Designing a minibinder against RecX

How can a small helical protein grip a surface that is partly greasy and partly charged? This site on RecX from Acididesulfobacter, built mostly of helices, sets methionine, alanine and tyrosine near lysine, arginine and acidic side chains. A binder must cover the nonpolar parts while offering partners to any polar groups it takes away from water. All structures here, and every gain, loss or lack of change, come from computation rather than measurement.

Target sequence: MGNKMKVLKSNTEKLPMDYALKLLAIKSYSESLMAQKLIKKGFSTSSISQTIKKLKDLNYINDESYGENMIRIGKLKMVGKMKLAYQMHNKGISSSLVANLLENLYTQEEERQIAEKALEKKKPALIKYKEDKIKYKKKLYDFLQRRGFSSNAVEDIINGKF

Starting binder: MTLSEKLYLMYKEYYESFAKGVKEQEEAGEEDSPEILADNRPVAAFFKKKMDEALAQVEAERAAQ

Structure prediction before any mutation:
């Protein structure tokens, strides 16, 4: 019985570039995520490498642009710098690129301003703790830390309010 | 400062921030927020791994000097 062979898909009848272009018509991909898709589809290592190189040469894949867009959207969603770094790593963006993009595109002052905005949006949900200042301060701290705002931004905002 | 040293310092800061949060949340016995620990533990573990990798690279570069 050849059921084990059916788990491995043959891809010799379709080109990896055609599949990659189909995926890119729907959304953007990092180099790592595109490579993972091509591996899962069953293409050979050499054809994947050739396809990835061509996609990069054509600028259809660009990890710098992918990471820049993640930072732009992350700020709009009020995601802290540290959590955004985690998310960028999960998308396969290299450590050096994550560090460089965040240093250049997510300033400390921007993070502080975004953290204050996120806190003001959250406060109504935590009003029941307002009369217990120790617990209220801890709830605000936990919220900002969970969203990944840097310790300096969190401490400045929390200490400045209390 | 080298790139490896910058990465080590960044990941150390990120790890320490999330690890402190996890420890305080565990010690406080948070009944209202079990999802806070579920969110933070994987992140802390990830940054510890990145911190350790960056430190190893720093040490390798210094040994090669």
């Amino acid at each position: 019985m050849g059921n084990k062979m059916k788990v491995l898909k043959s891809n010799t009848e379709k080109l990896p570039m055609d599949y990659a272009l189909k995926l890119l018509a729907i959304k953007s991909y990092s180099e790592s995520l595109m490579a993972q898709k091509l591996i899962k589809k069953g293409f050979s290592t050499s054809s994947i490498s050739q396809t990835i190189k061509k996609l990069k040469d054509l600028n259809y894949i660009n990890d710098e642009s992918y990471g820049e867009n993640m930072i732009r959207i992350g700020k709009l969603k009020m995601v802290g710098k540290m959590k955004l770094a985690y998310q960028m790593h999960n998308k396969g963006i290299s450590s050096s690129l994550v560090a460089n993009l965040l240093e250049n595109l997510y300033t400390q002052e921007e993070e502080r301003q975004i953290a204050e905005k996120a806190l003001e949006k959250k406060k109504p949900a935590l009003i029941k703790y307002k009369e217990d200042k120790i617990k209220y301060k801890k709830k605000l701290y936990d919220f900002l830390q969970r969203r990944g705002f840097s310790s300096n931004a969190v401490e400045d905002i929390i200490n400045g309010k209390f | 400062m080298t790139l490896s040293e910058k990465l080590y310092l960044m990941y150390k800061e990120y790890y320490e921030s999330f690890a402190k949060g996890v420890k305080e949340q565990e010690e406080a016995g948070e009944e209202d927020s079990p999802e806070i620990l579920a969110d933070n533990r994987p992140v802390a573990a990830f940054f510890k791994k990145k911190m350790d990798e960056a430190l190893a690279q720093v040490e390798a570069e210094r040994a090669a000097q």

The binder meets the site with two helices joined by a loop. Its residues run up to 65, while every target residue named below is numbered above 80. Each step makes one mutation in the best design so far and is judged against that design.

Step 1. Ser17, on the binder's first helix, rests against the target's Met82 and hydrogen-bonds to Ser151. What happens when Ser17→Ala removes its hydroxyl? Prediction: binding is about the same, and serine stays. Alanine keeps the Met82 contact without the hydrogen bond, which suggests that this bond is worth little more than one to water.

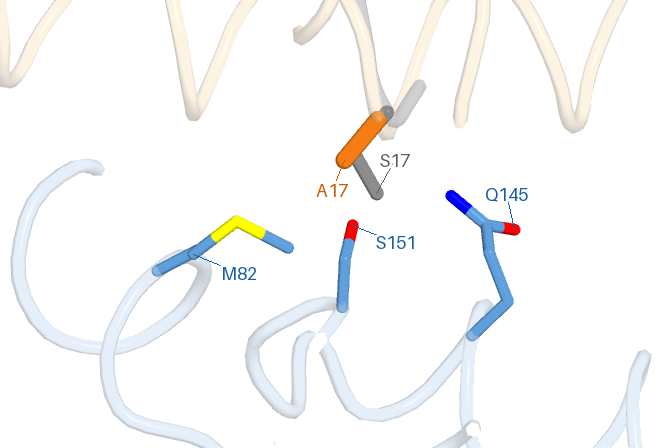
Ser17→Ala beside the target's Met82, Gln145 and Ser151, with the old side chain gray, the new one orange and target residues blue. Only one of the repeated predictions is pictured each time, with dashes for its possible hydrogen bonds; the discussion ignores those that don't recur across predictions.

Step 2. On the second helix, Val43 lies against the target's Lys83 and Tyr86. What does the extra carbon of Val43→Ile do? Prediction: the design binds more tightly in the model and becomes the best design so far. Ile43 touches Tyr86 but no longer Lys83. It may fit the aromatic ring more snugly, though no new contact accounts for the gain.

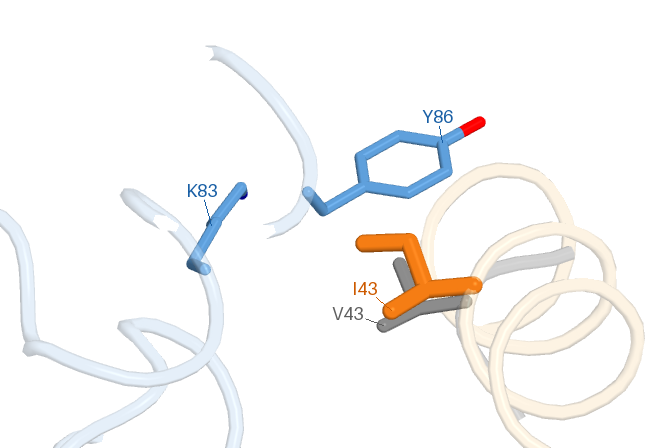
Val43→Ile with the target's Lys83 and Tyr86.

Step 3. Phe46, a turn farther along, sits against the target's Tyr86 and His89. How does Phe46→Leu compare? Prediction: there is no clear change, so phenylalanine remains. Leucine reaches the same partners, while the binder's Phe47 gains contact with Met82 and Ala85, and Lys50 trades its hydrogen bond to Ser95 for contact with His89. Nonpolar bulk seems sufficient here, with or without a ring.

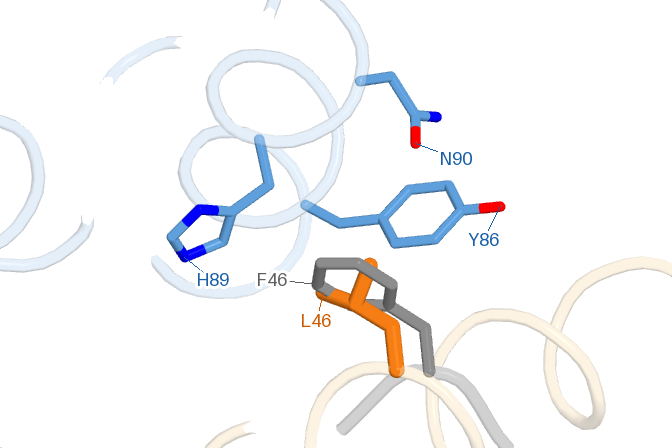
Position 46 changing from Phe to Leu near the target's Tyr86, His89 and Asn90.

Step 4. Phe18, on the first helix, covers the target's Met82 and Gly148. What follows from Phe18→Leu? Prediction: binding holds level, and the mutation is not kept. Leucine retains Met82 but loses Gly148. Elsewhere, Ser17 meets the target's Ser150, Gln25 hydrogen-bonds to Lys138 and Ser33 to Asp142, which may offset the smaller side chain.

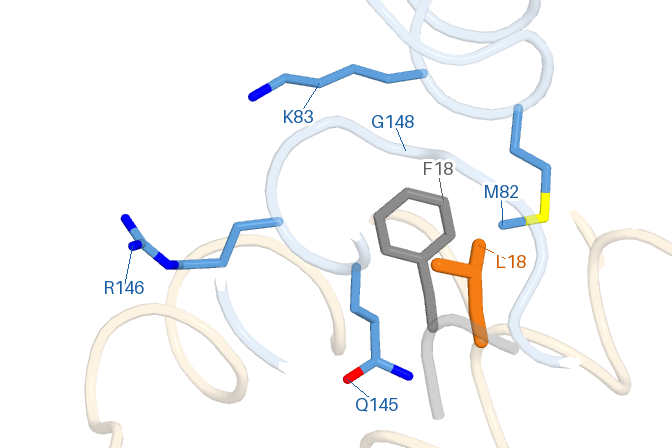
Phe18→Leu among the target's Met82, Lys83, Gln145, Arg146 and Gly148.

Step 5. Lys50 reaches from the second helix to hydrogen-bond with the target's Ser95. What is the effect of Lys50→Ala? Prediction: the mutation is expected to hurt, and lysine stays. Ala50 makes no lasting contact with the target. The lost bond may contribute, but one substitution cannot separate it from the loss of the lysine's bulk and charge.

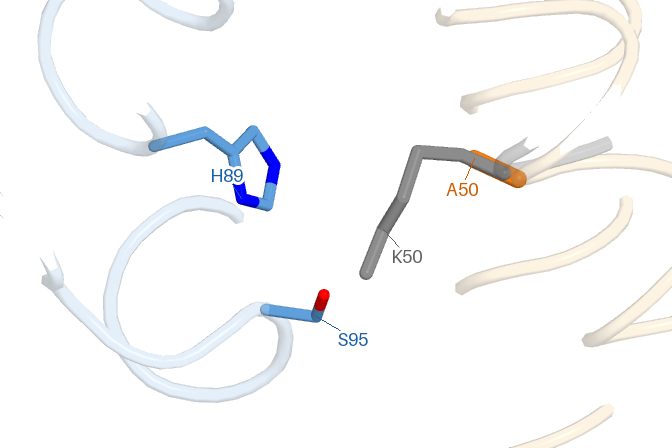
Lys50→Ala next to the target's His89 and Ser95.

Step 6. Near the start of the first helix, Lys6 forms a salt bridge with the target's Glu103. How does the design respond to Lys6→Asp? Prediction: the variant binds more weakly in the model and is dropped. Asp6 finds no steady partner. The likely cost is replacing an attractive pair with a short side chain that shares the glutamate's negative charge.

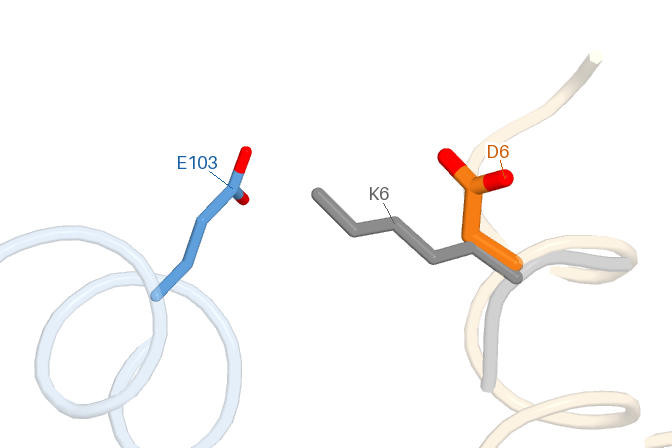
Lys6→Asp and the target's Glu103.

Step 7. Ile43 leans on the target's Tyr86. What does an aromatic ring do there, in Ile43→Phe? Prediction: weaker binding is expected, so isoleucine is retained. Phe43 touches both Lys83 and Tyr86, and the binder's Ile36 gains contact with Asp142. More contact need not mean a better fit, and the ring may be too bulky for this space.

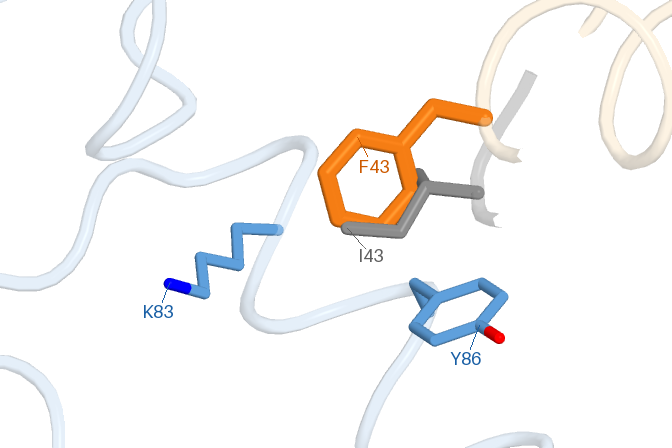
Ile43→Phe alongside the target's Lys83 and Tyr86.

Step 8. Tyr11, on the first helix, lies against the target's His89 and hydrogen-bonds to both His89 and Ser95. How does Tyr11→Glu fare? Prediction: this design is expected to bind far more weakly, and it is discarded. Glu11 only grazes those residues, and new contacts of Leu7 with Ser96 and Phe47 with Ala85 do not make up for it. Tyrosine probably suits the spot because its ring both covers surface and holds a hydroxyl within reach of polar partners.

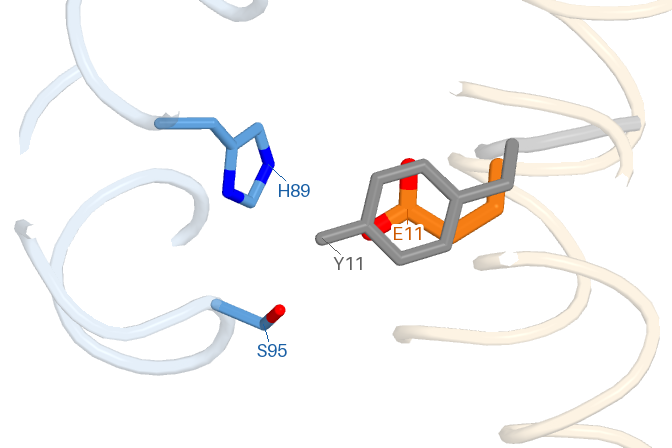
Tyr11→Glu facing the target's His89 and Ser95.

Step 9. Phe18 still spans the target's Met82 and Gly148. What if Phe18→Asn puts an amide there? Prediction: the change is expected to hurt, and phenylalanine stays. Asn18 touches only Met82, and Ser17 loses its contact with that methionine, although Phe47 gains Met82 and Ala85. Leucine also gave up Gly148 without a predicted penalty, so the likelier problem is a small polar group against a greasy side chain.

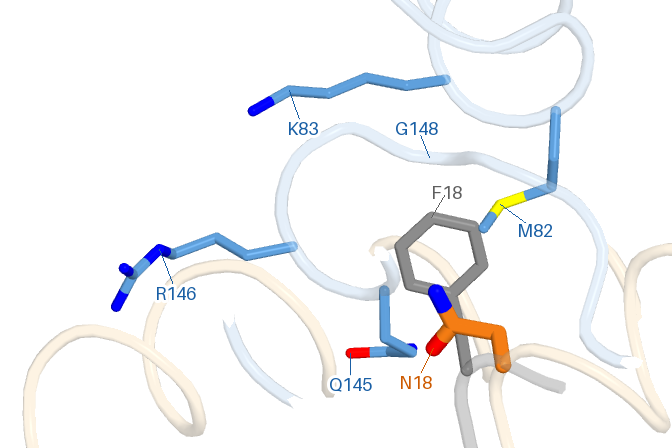
Phe18→Asn amid the target's Met82, Lys83, Gln145, Arg146 and Gly148.

Step 10. In the best design so far, Ser17 touches the target's Met82 and has a backbone hydrogen bond with Gln145. What does the added methyl of Ser17→Thr bring? Prediction: modelled binding is weaker, so serine is kept. Thr17 still meets Met82 but hydrogen-bonds to Ser151 instead. Since alanine was tolerated, threonine's branch may crowd the site or sit poorly in the helix.

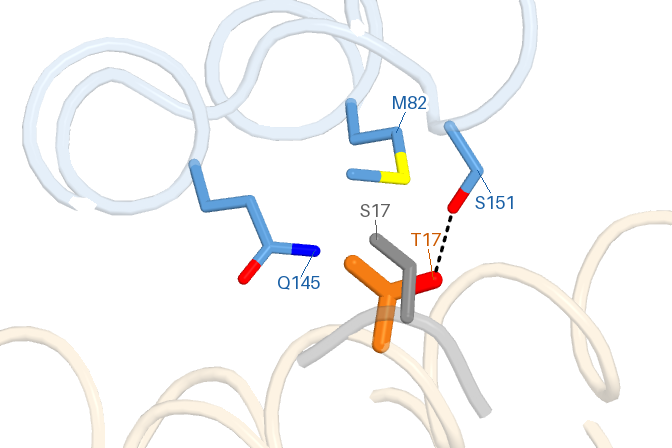
Ser17→Thr with the target's Met82, Gln145 and Ser151.

Step 11. Leu3, at the tip of the first helix, contacts the target's Ser96. Does Leu3→Gln alter anything? Prediction: binding is essentially unchanged, and leucine remains. Glutamine makes the same contact, so this edge of the interface appears to accept a polar side chain as readily as a nonpolar one.

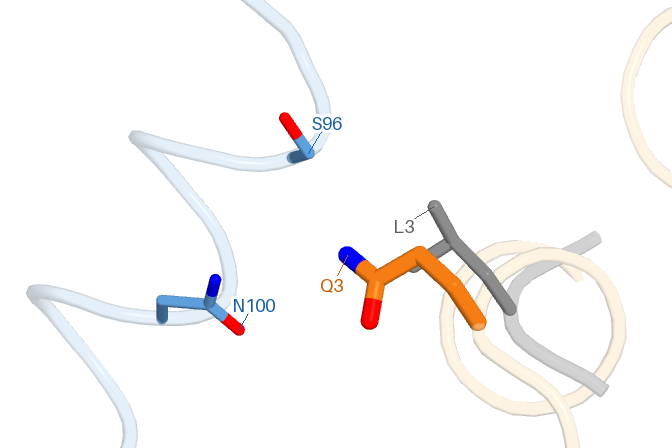
Leu3→Gln near the target's Ser96 and Asn100.

Step 12. At the far end of that helix, Gln25 just brushes the target's Gln145. What comes of Gln25→His? Prediction: the mutation is expected to help, and it is carried forward. His25 hydrogen-bonds to the target's Lys138 and Asp142, while the binder's Glu24 gains a salt bridge with Lys138 and Ile36 meets Asp142. Histidine can both donate and accept hydrogen bonds, which plausibly suits neighbours of opposite charge.

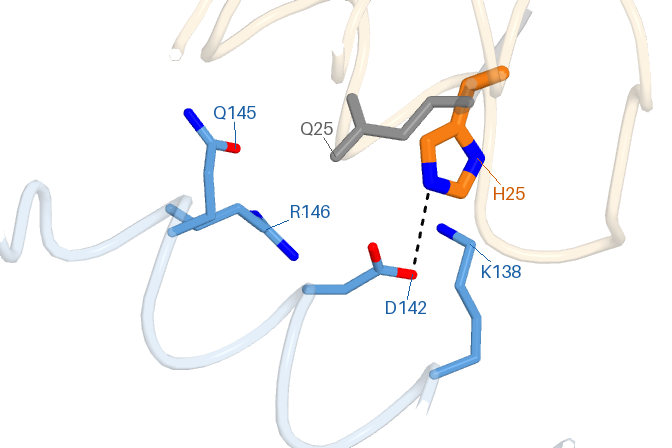
Gln25→His among the target's Lys138, Asp142, Gln145 and Arg146.

Step 13. Gly21, within the first helix, has no steady contact with the target. What does Gly21→Ser do? Prediction: tighter binding is expected, making this the best design so far. Ser21 only skims the target's Gln145, and the binder's Glu30 loses a salt bridge with Lys139, so the contacts do not explain the gain. Replacing flexible glycine may steady the helix.

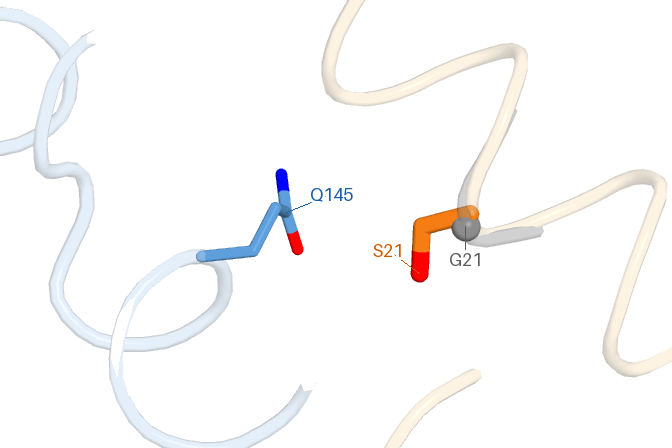
Gly21→Ser beside the target's Gln145.

Step 14. Phe47, on the second helix, presses against the target's Tyr86. How does Phe47→Arg behave there? Prediction: the variant is expected to bind much more weakly and is set aside. Its placement on the target is too uncertain for new contacts to be described. A likely cause is that arginine brings a charge into the nonpolar patch around Tyr86, close to the target's positive Lys83.

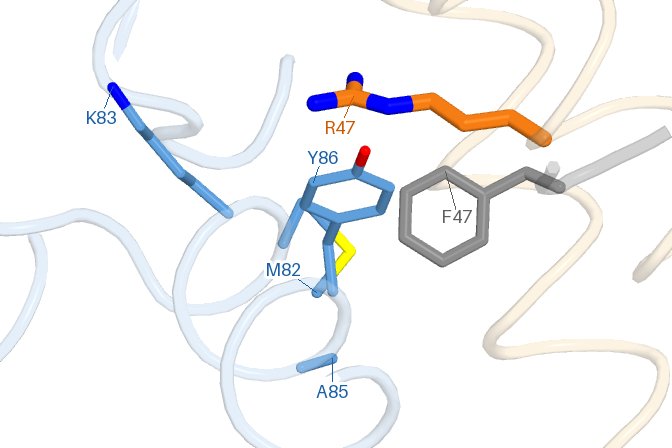
Phe47→Arg with the target's Met82, Lys83, Ala85 and Tyr86.

Step 15. Ile43 still contacts the target's Tyr86. With His25 and Ser21 now present, what does the reversal Ile43→Val do? Prediction: the designs are about even, and isoleucine stays. Valine also touches Tyr86, and His25 regains a hydrogen bond to Lys138 that comes and goes between models. Isoleucine's earlier advantage may therefore depend on the rest of the binder.

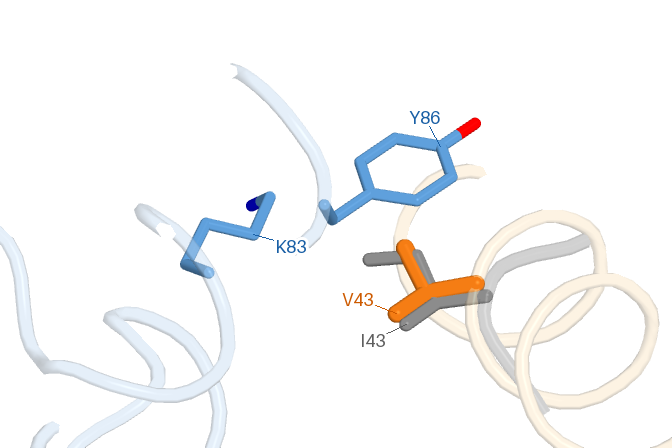
Ile43→Val next to the target's Lys83 and Tyr86.

Step 16. Lys50 continues to hydrogen-bond with the target's Ser95. What is the result of Lys50→Thr? Prediction: there is no appreciable difference, and lysine is retained. Thr50 has no lasting target contact, while Lys138 gains a hydrogen bond from His25 and loses its salt bridge with Glu24. The Ser95 bond thus seems dispensable in this design. The contacts do not explain why alanine fared worse, though it was tried in an earlier version of the binder.

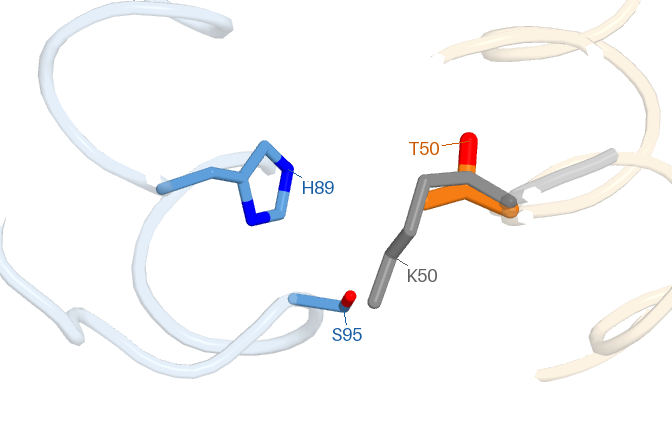
Lys50→Thr near the target's His89 and Ser95.

Step 17. Glu30, in the binder's loop, lightly touches the target's Lys135 and Lys139. What happens when Glu30→Asp shortens it? Prediction: binding stays about the same, so glutamate remains. Asp30 forms salt bridges with Lys138 and Lys139 but sits near the like-charged Asp142, from which the binder's Asp32 is now clear. Glu31 pairs with Lys135 and Lys139, and Lys138 again bonds to His25 in place of Glu24. These charged pairings probably trade off against one another.

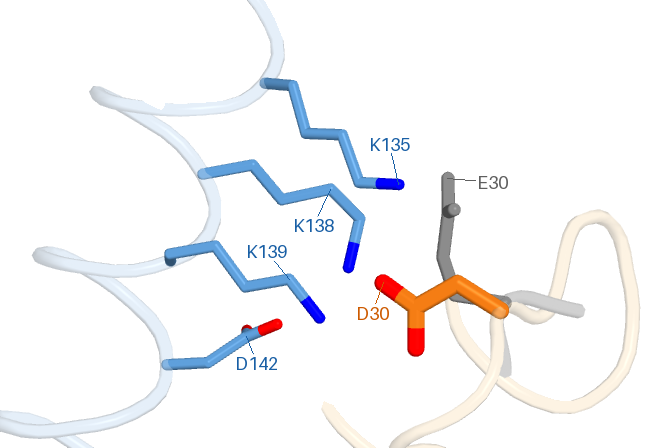
Glu30→Asp among the target's Lys135, Lys138, Lys139 and Asp142.

The best design overall comes from step 13 and carries Gly21→Ser + Gln25→His + Val43→Ile. It is predicted to bind much more tightly than the starting binder, and its interface is modelled with confidence.

Final binder: MTLSEKLYLMYKEYYESFAKSVKEHEEAGEEDSPEILADNRPIAAFFKKKMDEALAQVEAERAAQ

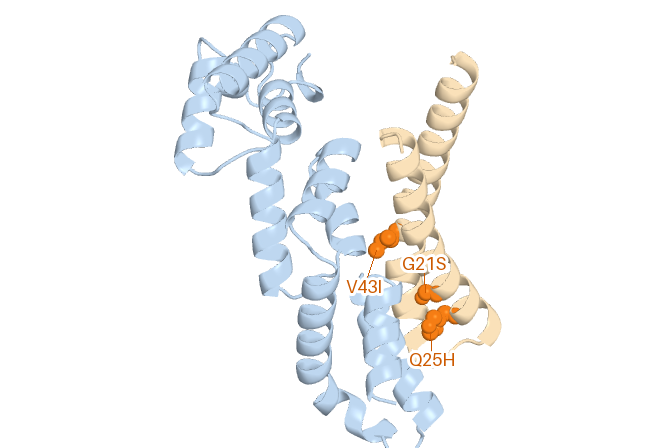
The whole final complex, with the target pale blue, the binder pale orange and the side chains that differ from the start shown as orange spheres.

What does this target want from a binder? The predictions favor a nonpolar cover over its Met82, Tyr86 and His89, anchored by the binder's Phe47 against Tyr86 and by Tyr11, whose hydroxyl reaches His89 and Ser95. Around them, positions 18 and 46 suit phenylalanine or leucine, position 43 isoleucine or valine, and position 17 serine or alanine.

Toward the edges, the predictions favor lysine at 6 opposite the target's Glu103, histidine at 25 beside Asp142, and serine over glycine at 21. The binder's Asp32 and Asp39 pair with Lys139 and Arg146, although neither was varied. Position 3 accepts glutamine, position 30 either acid, and position 50 lysine or threonine.

The mutations most strongly disfavored put glutamate at 11 or arginine at 47. The predictions also argue against asparagine at 18, phenylalanine at 43, threonine at 17, aspartate at 6 and alanine at 50.